The starting design is a 94-residue helical minibinder set against an oxidoreductase-like domain-containing protein from Pseudomonadota.

Target sequence: MGAGTLHVAPVDAARAMFAQVQQQAAAVGITLREPPPEPTSCCGRGCNGCVWEGFFAAADYWREEALLQLG

Starting design: SKKEIKKKLMKKNLKKIDESKESDEVKDIVKELGVDADDFSKAFKKVIDTDDEEAIKNFHSSLMSLDSDDSVLKNFKQDLDYLIKDELETLKSS

The predicted pose of the binder on its target:
């Protein structure tokens, strides 16, 4: 299941979400907090998602808070 | 209110991190650094359940003071720093 699926696809989804929400905010003149920084590479530890769980939680928080500001 | 909703969203996401495999690995790493892993875990869980700004600041300072080349701990610190800084700013807002 996880072989060959590094964290690239979930990270790409987060980046797309950041851009989409930022574009929505810009359209209505709302300034958003910067999205959370991405994790440092974990490939030496088998990049199985353990270092990304915190980032995805922070990204979910950013999204939820941004949508709250947008109404 | 939006401020109360934001606080609930923040605590929800901190709880996700606490329940993660990443958090379990962090406990092992902090133990290797000489930190009491049970005390660390209790302090983090307290941050999830409290609006006590001083307790949150104390945990944040303790977390940021941990120095390690381990990428799991570095990323954990980065993610919690992002959330907790926003929580502290929210608590200071009148």
């Amino acid at each position: 299941m996880g072989a060959g699926t590094l964290h690239v696809a979930p990270v790409d989804a987060a980046r797309a979400m950041f851009a989409q929400v930022q574009q929505q905010a810009a359209a209505v003149g709302i300034t958003l907090r910067e999205p959370p920084p991405e994790p440092t590479s974990c490939c030496g530890r088998g990049c199985n998602g353990c270092v990304w769980e915190g980032f995805f939680a922070a990204a979910d928080y950013w999204r939820e808070e941004a949508l709250l500001q947008l109404g | 209110s939006k401020k109360e909703i934001k606080k609930k969203l923040m605590k929800k996401n901190l709880k996700k991190i606490d329940e993660s495999k990443e958090s379990d690995e962090v406990k092992d790493i902090v133990k290797e650094l000489g930190v009491d892993a049970d005390d660390f875990s209790k302090a983090f869980k307290k941050v999830i359940d409290t609006d006590d700004e001083e307790a949150i600041k104390n945990f944040h300072s303790s977390l940021m003071s941990l120095d390690s080349d381990d990428s799991v701990l570095k990323n954990f610190k980065q993610d919690l720093d992002y959330l907790i800084k926003d929580e502290l700013e929210t608590l200071k807002s009148s």

The binder's first helix lies along the target helix running from Glu53 to Leu68. Its fifth helix reaches both that helix and the proline-rich target loop that follows Arg33, while binder residues 20 to 22 sit near the target's Glu53. All structures and binding outcomes here are computed, and none has been measured. Every swap is in the binder and is made on the current lead, at first the starting design.

Q: Is binding predicted to be tighter or looser after N75Y/Y82Q?

A: Far looser. The binder's Asn75 rests on target Pro39 and Val51 and hydrogen-bonds to the Thr40 backbone, while its Tyr82 lies along target residues 33 to 36. The variant has no reliable placement. Crowding at 75 or loss of the ring at 82 could be responsible.

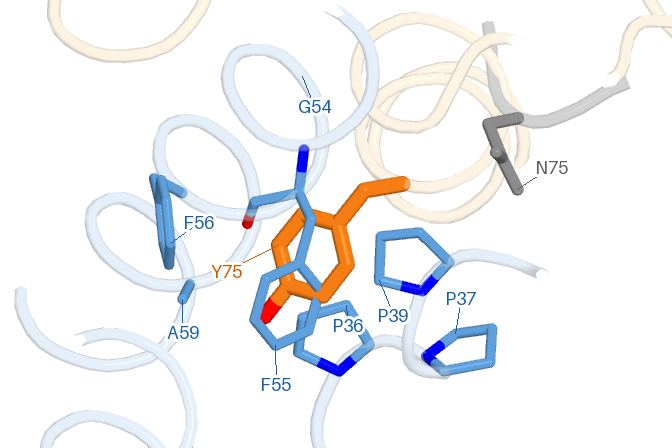
N75Y near target Pro39 and Phe55, overlaid on the earlier pose, with the old side chain gray, the new one orange and target residues blue. These views use one predicted model apiece and draw its polar contacts as dashes; only those that persist from model to model count as bonds in the text.

Q: Compare L9N/S20G with the current lead: which is expected to bind more tightly?

A: The lead, by a wide margin. Binder Leu9 covers target Tyr61 and Glu64, and binder Ser20 touches target Glu53. The variant's position is uncertain, but asparagine probably makes a poor nonpolar cover, and glycine may loosen the loop.

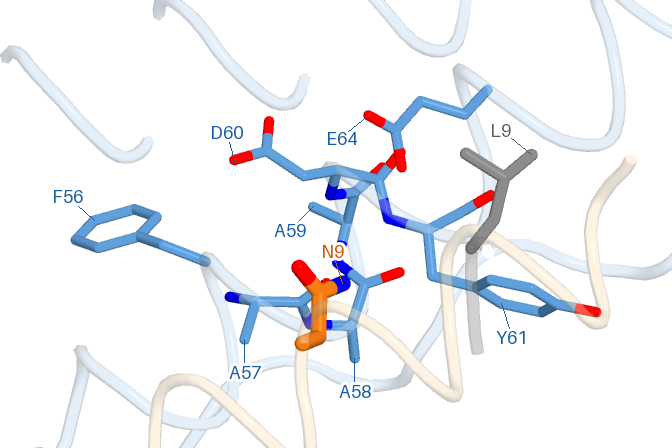
L9N near target Tyr61 and Glu64, overlaid on the earlier pose.

Q: True or false: I5V/N13V weakens predicted binding.

A: True, and greatly. Binder Ile5 meets target Leu68, while binder Asn13 sits against target Ala57 and Tyr61 and hydrogen-bonds to Glu64. No dependable complex emerges. Valine has less reach than isoleucine and cannot form asparagine's side-chain bond, so either swap could hurt.

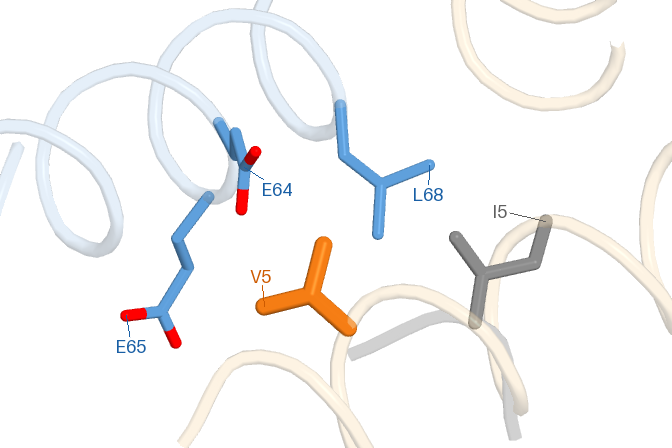
I5V beside target Glu64, Glu65 and Leu68.

Q: Does I17D/E22K weaken modelled binding?

A: Yes, severely. Binder Ile17 lies over the target's small Gly54 and Ala57, where a charged aspartate would plausibly be uncomfortable. Binder Glu22 touches target Cys50 and Val51 and bonds to the Gly54 backbone. Lysine might seem a better neighbor for target Glu53, but the pair yields no trustworthy pose.

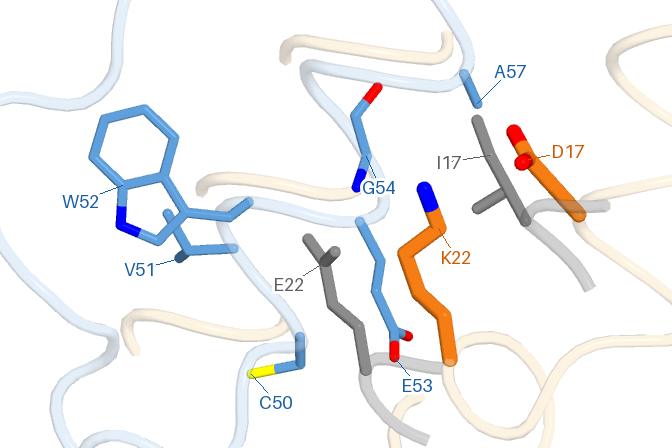
I17D and E22K beside target residues 50 to 54 and Ala57.

Q: K21S/D79S would impair predicted recognition of the target. True?

A: Not true; it stays about steady, and the lead is kept. Binder Ser21 preserves the backbone hydrogen bond to target Glu53 and also bonds through its side chain. Binder Ser79, like the aspartate, touches target Gly54 and bonds to the Phe55 backbone, so neither original charge seems essential. Binder Met10 does slip off target Tyr61.

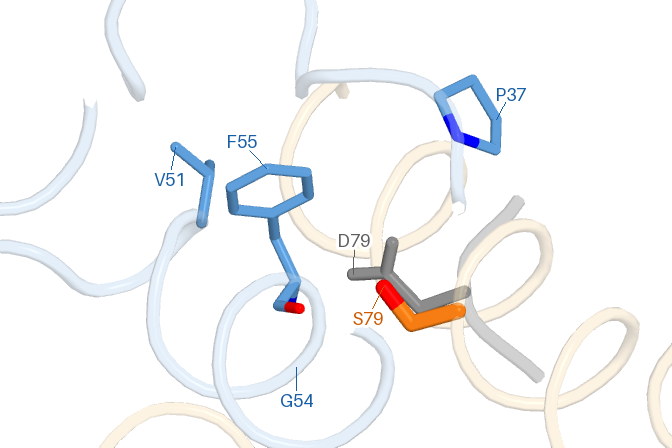
D79S near target Gly54 and Phe55.

Q: Tighter or looser in the model after M10W/I17Y?

A: Looser. Binder Trp10 touches target Tyr61 as methionine does, but binder Tyr17 keeps Gly54 while losing Ala57. The bond from binder Asn13 to target Glu64 also disappears. The larger rings may keep the helices from seating closely.

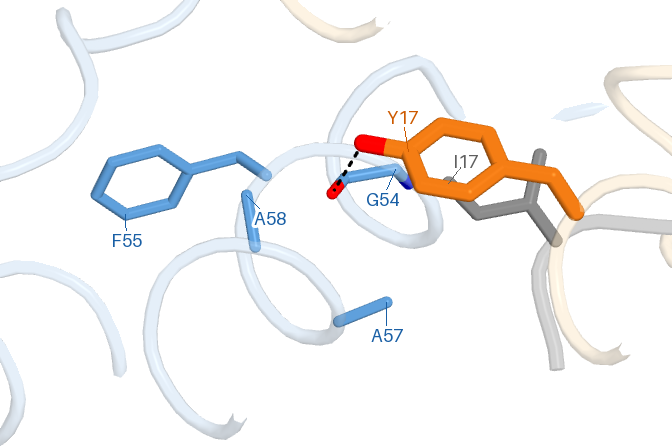
I17Y near target Gly54 and Ala57.

Q: Which should bind more tightly, E22M/Y82G or the current lead?

A: The lead is predicted to, by far. Binder Met22 stays against target Cys50 and Val51 but gives up glutamate's hydrogen bonds. Binder Gly82 only grazes target Arg33, leaving the prolines without their tyrosine. Binder Asn13 and Ile17 also leave target Ala57, suggesting a wider disturbance.

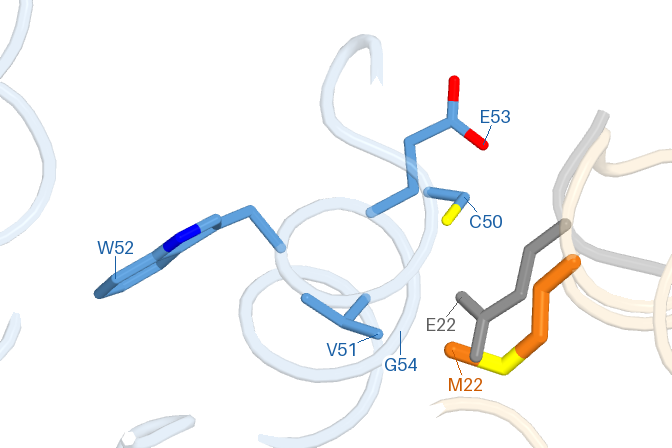
E22M beside target residues 50 to 54.

Q: True or false: K21A/D86M makes a weaker binder in the prediction.

A: False; it becomes stronger, and both swaps are carried forward. Binder Ala21 keeps the backbone bond to target Glu53, which needs no particular side chain. Binder Met86 still lies against target Arg33 and Tyr61, though without aspartate's salt bridge and hydrogen bond. Binder Glu89 now pairs with Arg33, which binder Tyr82 releases. Methionine may suit Tyr61's ring while the charge is met nearby, but the swaps are not tested separately.

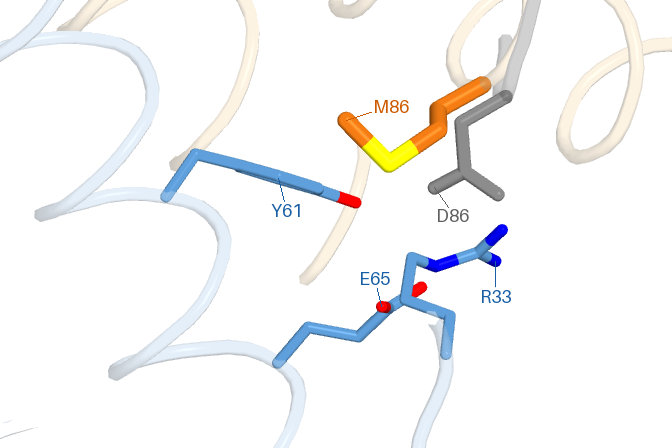
D86M near target Arg33, Tyr61 and Glu65.

Q: Does S71N/E89V weaken computed binding?

A: Yes, sharply. Binder Ser71 only brushes target Ser41, Cys43 and Val51, whereas binder Glu89 supplies the new salt bridge to Arg33. The variant cannot be placed with confidence. Valine's inability to pair with arginine is a plausible cause, though asparagine may contribute.

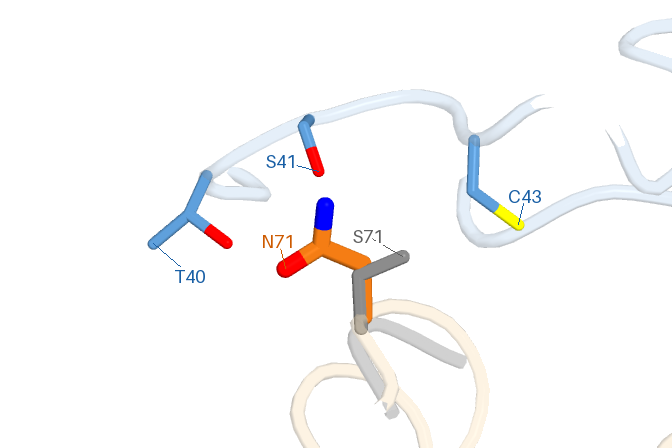
S71N near target Thr40, Ser41 and Cys43, overlaid on the earlier pose.

Q: K2Q/N75Q would be expected to impair recognition. True?

A: Not true; predicted recognition improves, and this becomes the current lead. Binder Gln2 loses lysine's bond to the target Leu68 backbone. Binder Gln75 gives up bonds to target Thr40 and Ser41, keeps Pro39, and trades Val51 for Trp52. Binder Glu22 also moves onto Trp52 and forms a salt bridge with target Arg45, which binder Ala21 now touches. This rearrangement may outweigh the lost bonds.

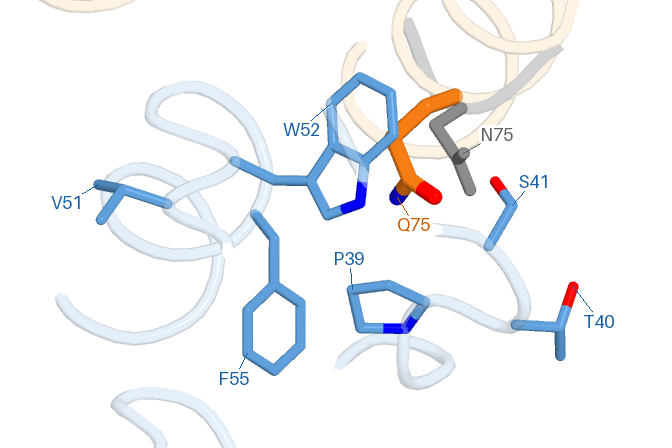
N75Q among target Pro39, Thr40, Val51 and Trp52.

Q: Is N13E/Y82K predicted to bind more tightly or more loosely?

A: Much more loosely, with no credible pose. Glutamate at binder position 13 would face target Glu64, replacing a hydrogen bond with likely repulsion. Lysine at 82 might pair with target Glu34, but it lacks the flat ring that rests on Pro35 and Pro36.

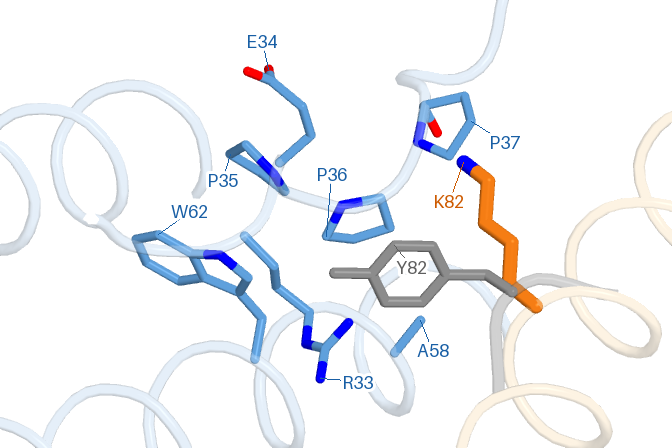
Y82K near target Glu34, Pro35 and Pro36, overlaid on the earlier pose.

Q: Compare I5W/K6V with the current lead: which does the model favor?

A: The lead, strongly. Binder Ile5 fits against target Leu68, and binder Lys6 forms a salt bridge with target Glu65. Valine removes that charge and tryptophan may be too bulky, although the variant's placement is too uncertain to tell.

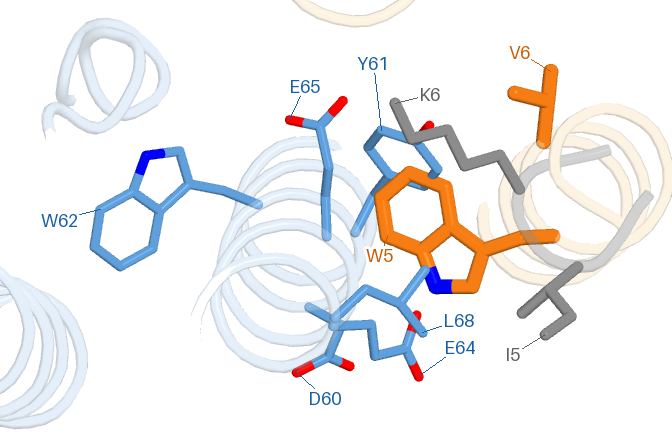
I5W and K6V near target Glu65 and Leu68, overlaid on the earlier pose.

Q: True or false: K6R/A21V is computed to bind more weakly.

A: True, much more weakly. Binder Arg6 keeps the salt bridge to target Glu65 but approaches the like-charged Arg33. Binder Val21 loses alanine's hold on target Arg45 and Glu53, and binder Glu22 leaves Arg45 and Trp52. Branched valine may distort this corner, and new contacts from the fifth helix evidently do not compensate.

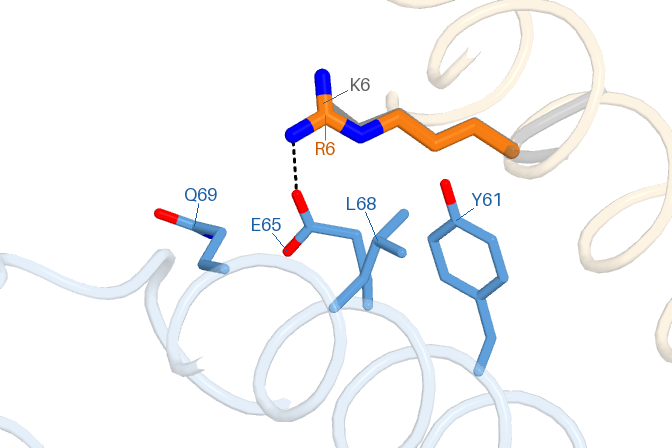
K6R near target Tyr61 and Glu65.

Q: Does Q75Y/Y82F weaken predicted binding?

A: Yes, heavily, leaving no reliable complex. Binder Phe82 retains a ring but lacks the hydroxyl that can bond to the target Glu34 backbone. Tyrosine may also fit poorly where binder Gln75 meets target Pro39 and Trp52. As in the first step, both positions change together, so the blame is unresolved.

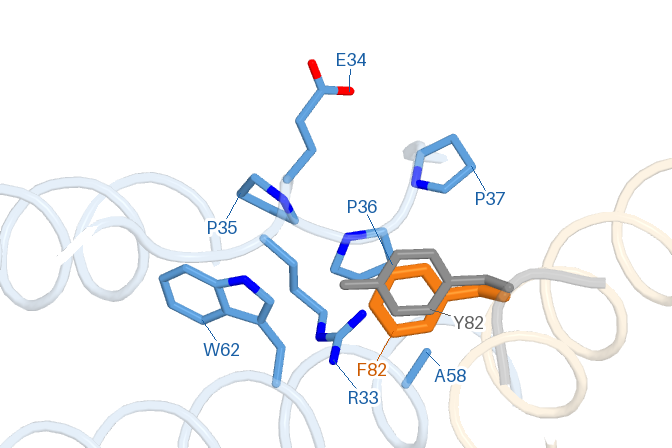
Y82F beside target Glu34, Pro35 and Pro36.

Q: D79H/L83F would impair modelled recognition. True?

A: True, and badly. Binder His79 reaches target Pro37, Pro39 and Val51 but loses aspartate's bond to the Phe55 backbone. Binder Phe83 adds target Ala57 to leucine's Ala58 and Tyr61. Meanwhile, binder Ala21 and Glu22 lose target Arg45. The bigger rings touch more of the target, yet perhaps shift the fit.

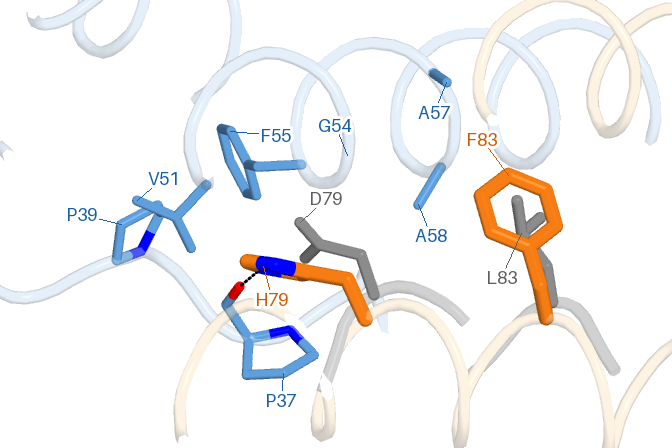
D79H and L83F near target Pro37, Phe55 and Ala58.

Q: Tighter or looser predicted binding after K16W/A21Y?

A: Far looser. Binder Trp16 gains target Glu53 and Phe56 but forfeits lysine's salt bridge to Asp60, which binder Lys12 picks up. Binder Tyr21 merely skims the target, and binder Glu22 again loses target Arg45 and Trp52. Disruption of that corner is a likely contributor.

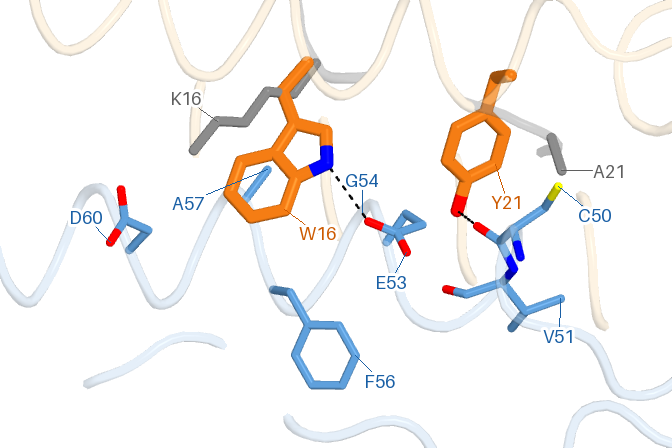
K16W and A21Y near target Glu53, Phe56 and Asp60.

Q: Which is expected to bind more tightly, Y82K/M86L or the current lead?

A: The lead, by a long way. Lysine again removes the binder's ring from target Pro35 and Pro36, and branched leucine may not follow methionine's path along Arg33 and Tyr61. With no convincing pose, neither explanation can be checked.

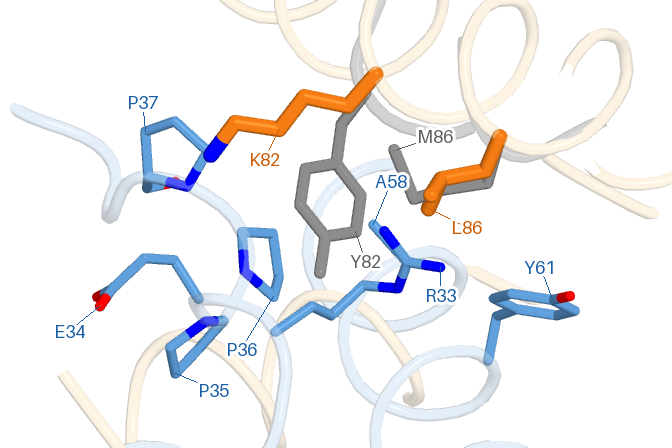
Y82K and M86L near target Arg33, Pro35, Pro36 and Tyr61, overlaid on the earlier pose.

The best design overall carries K2Q/K21A/N75Q/D86M. It is predicted to bind far better than the start, with a confidently modelled interface.

Final design: SQKEIKKKLMKKNLKKIDESAESDEVKDIVKELGVDADDFSKAFKKVIDTDDEEAIKNFHSSLMSLDSDDSVLKQFKQDLDYLIKMELETLKSS

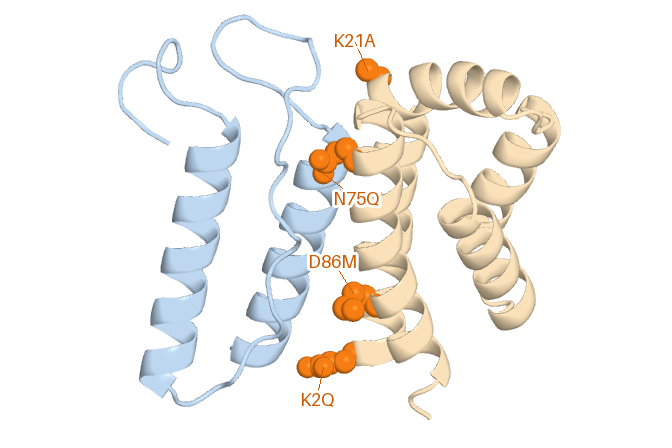
The final complex, with the target pale blue, the binder pale orange and side chains that differ from the start as orange spheres.

Because swaps come in pairs, preferences at single positions remain inferences. Along the target helix, the predictions favor moderately sized nonpolar binder residues: Ile5 at Leu68, Ile17 over Gly54 and Ala57, and Leu9, Met10, Leu83 and Met86 around Tyr61. They favor polar partners for that helix's acids, with binder Lys6 at Glu65, Lys12 and Asn13 at Glu64, and Lys16 at Asp60.

At the target's loops, the predictions favor binder Tyr82 on Pro35 and Pro36, and Gln75 against Pro39 and Trp52. The binder also does well with alanine at 21, a small hydrogen-bonding residue at 79, and glutamates at 22 and 89 facing target Arg45 and Arg33. They argue against adding bulky rings at close-fitting positions, putting acids at binder positions 13 or 17, disturbing Glu22's contacts, or replacing Tyr82, since every pair that changes it fares far worse.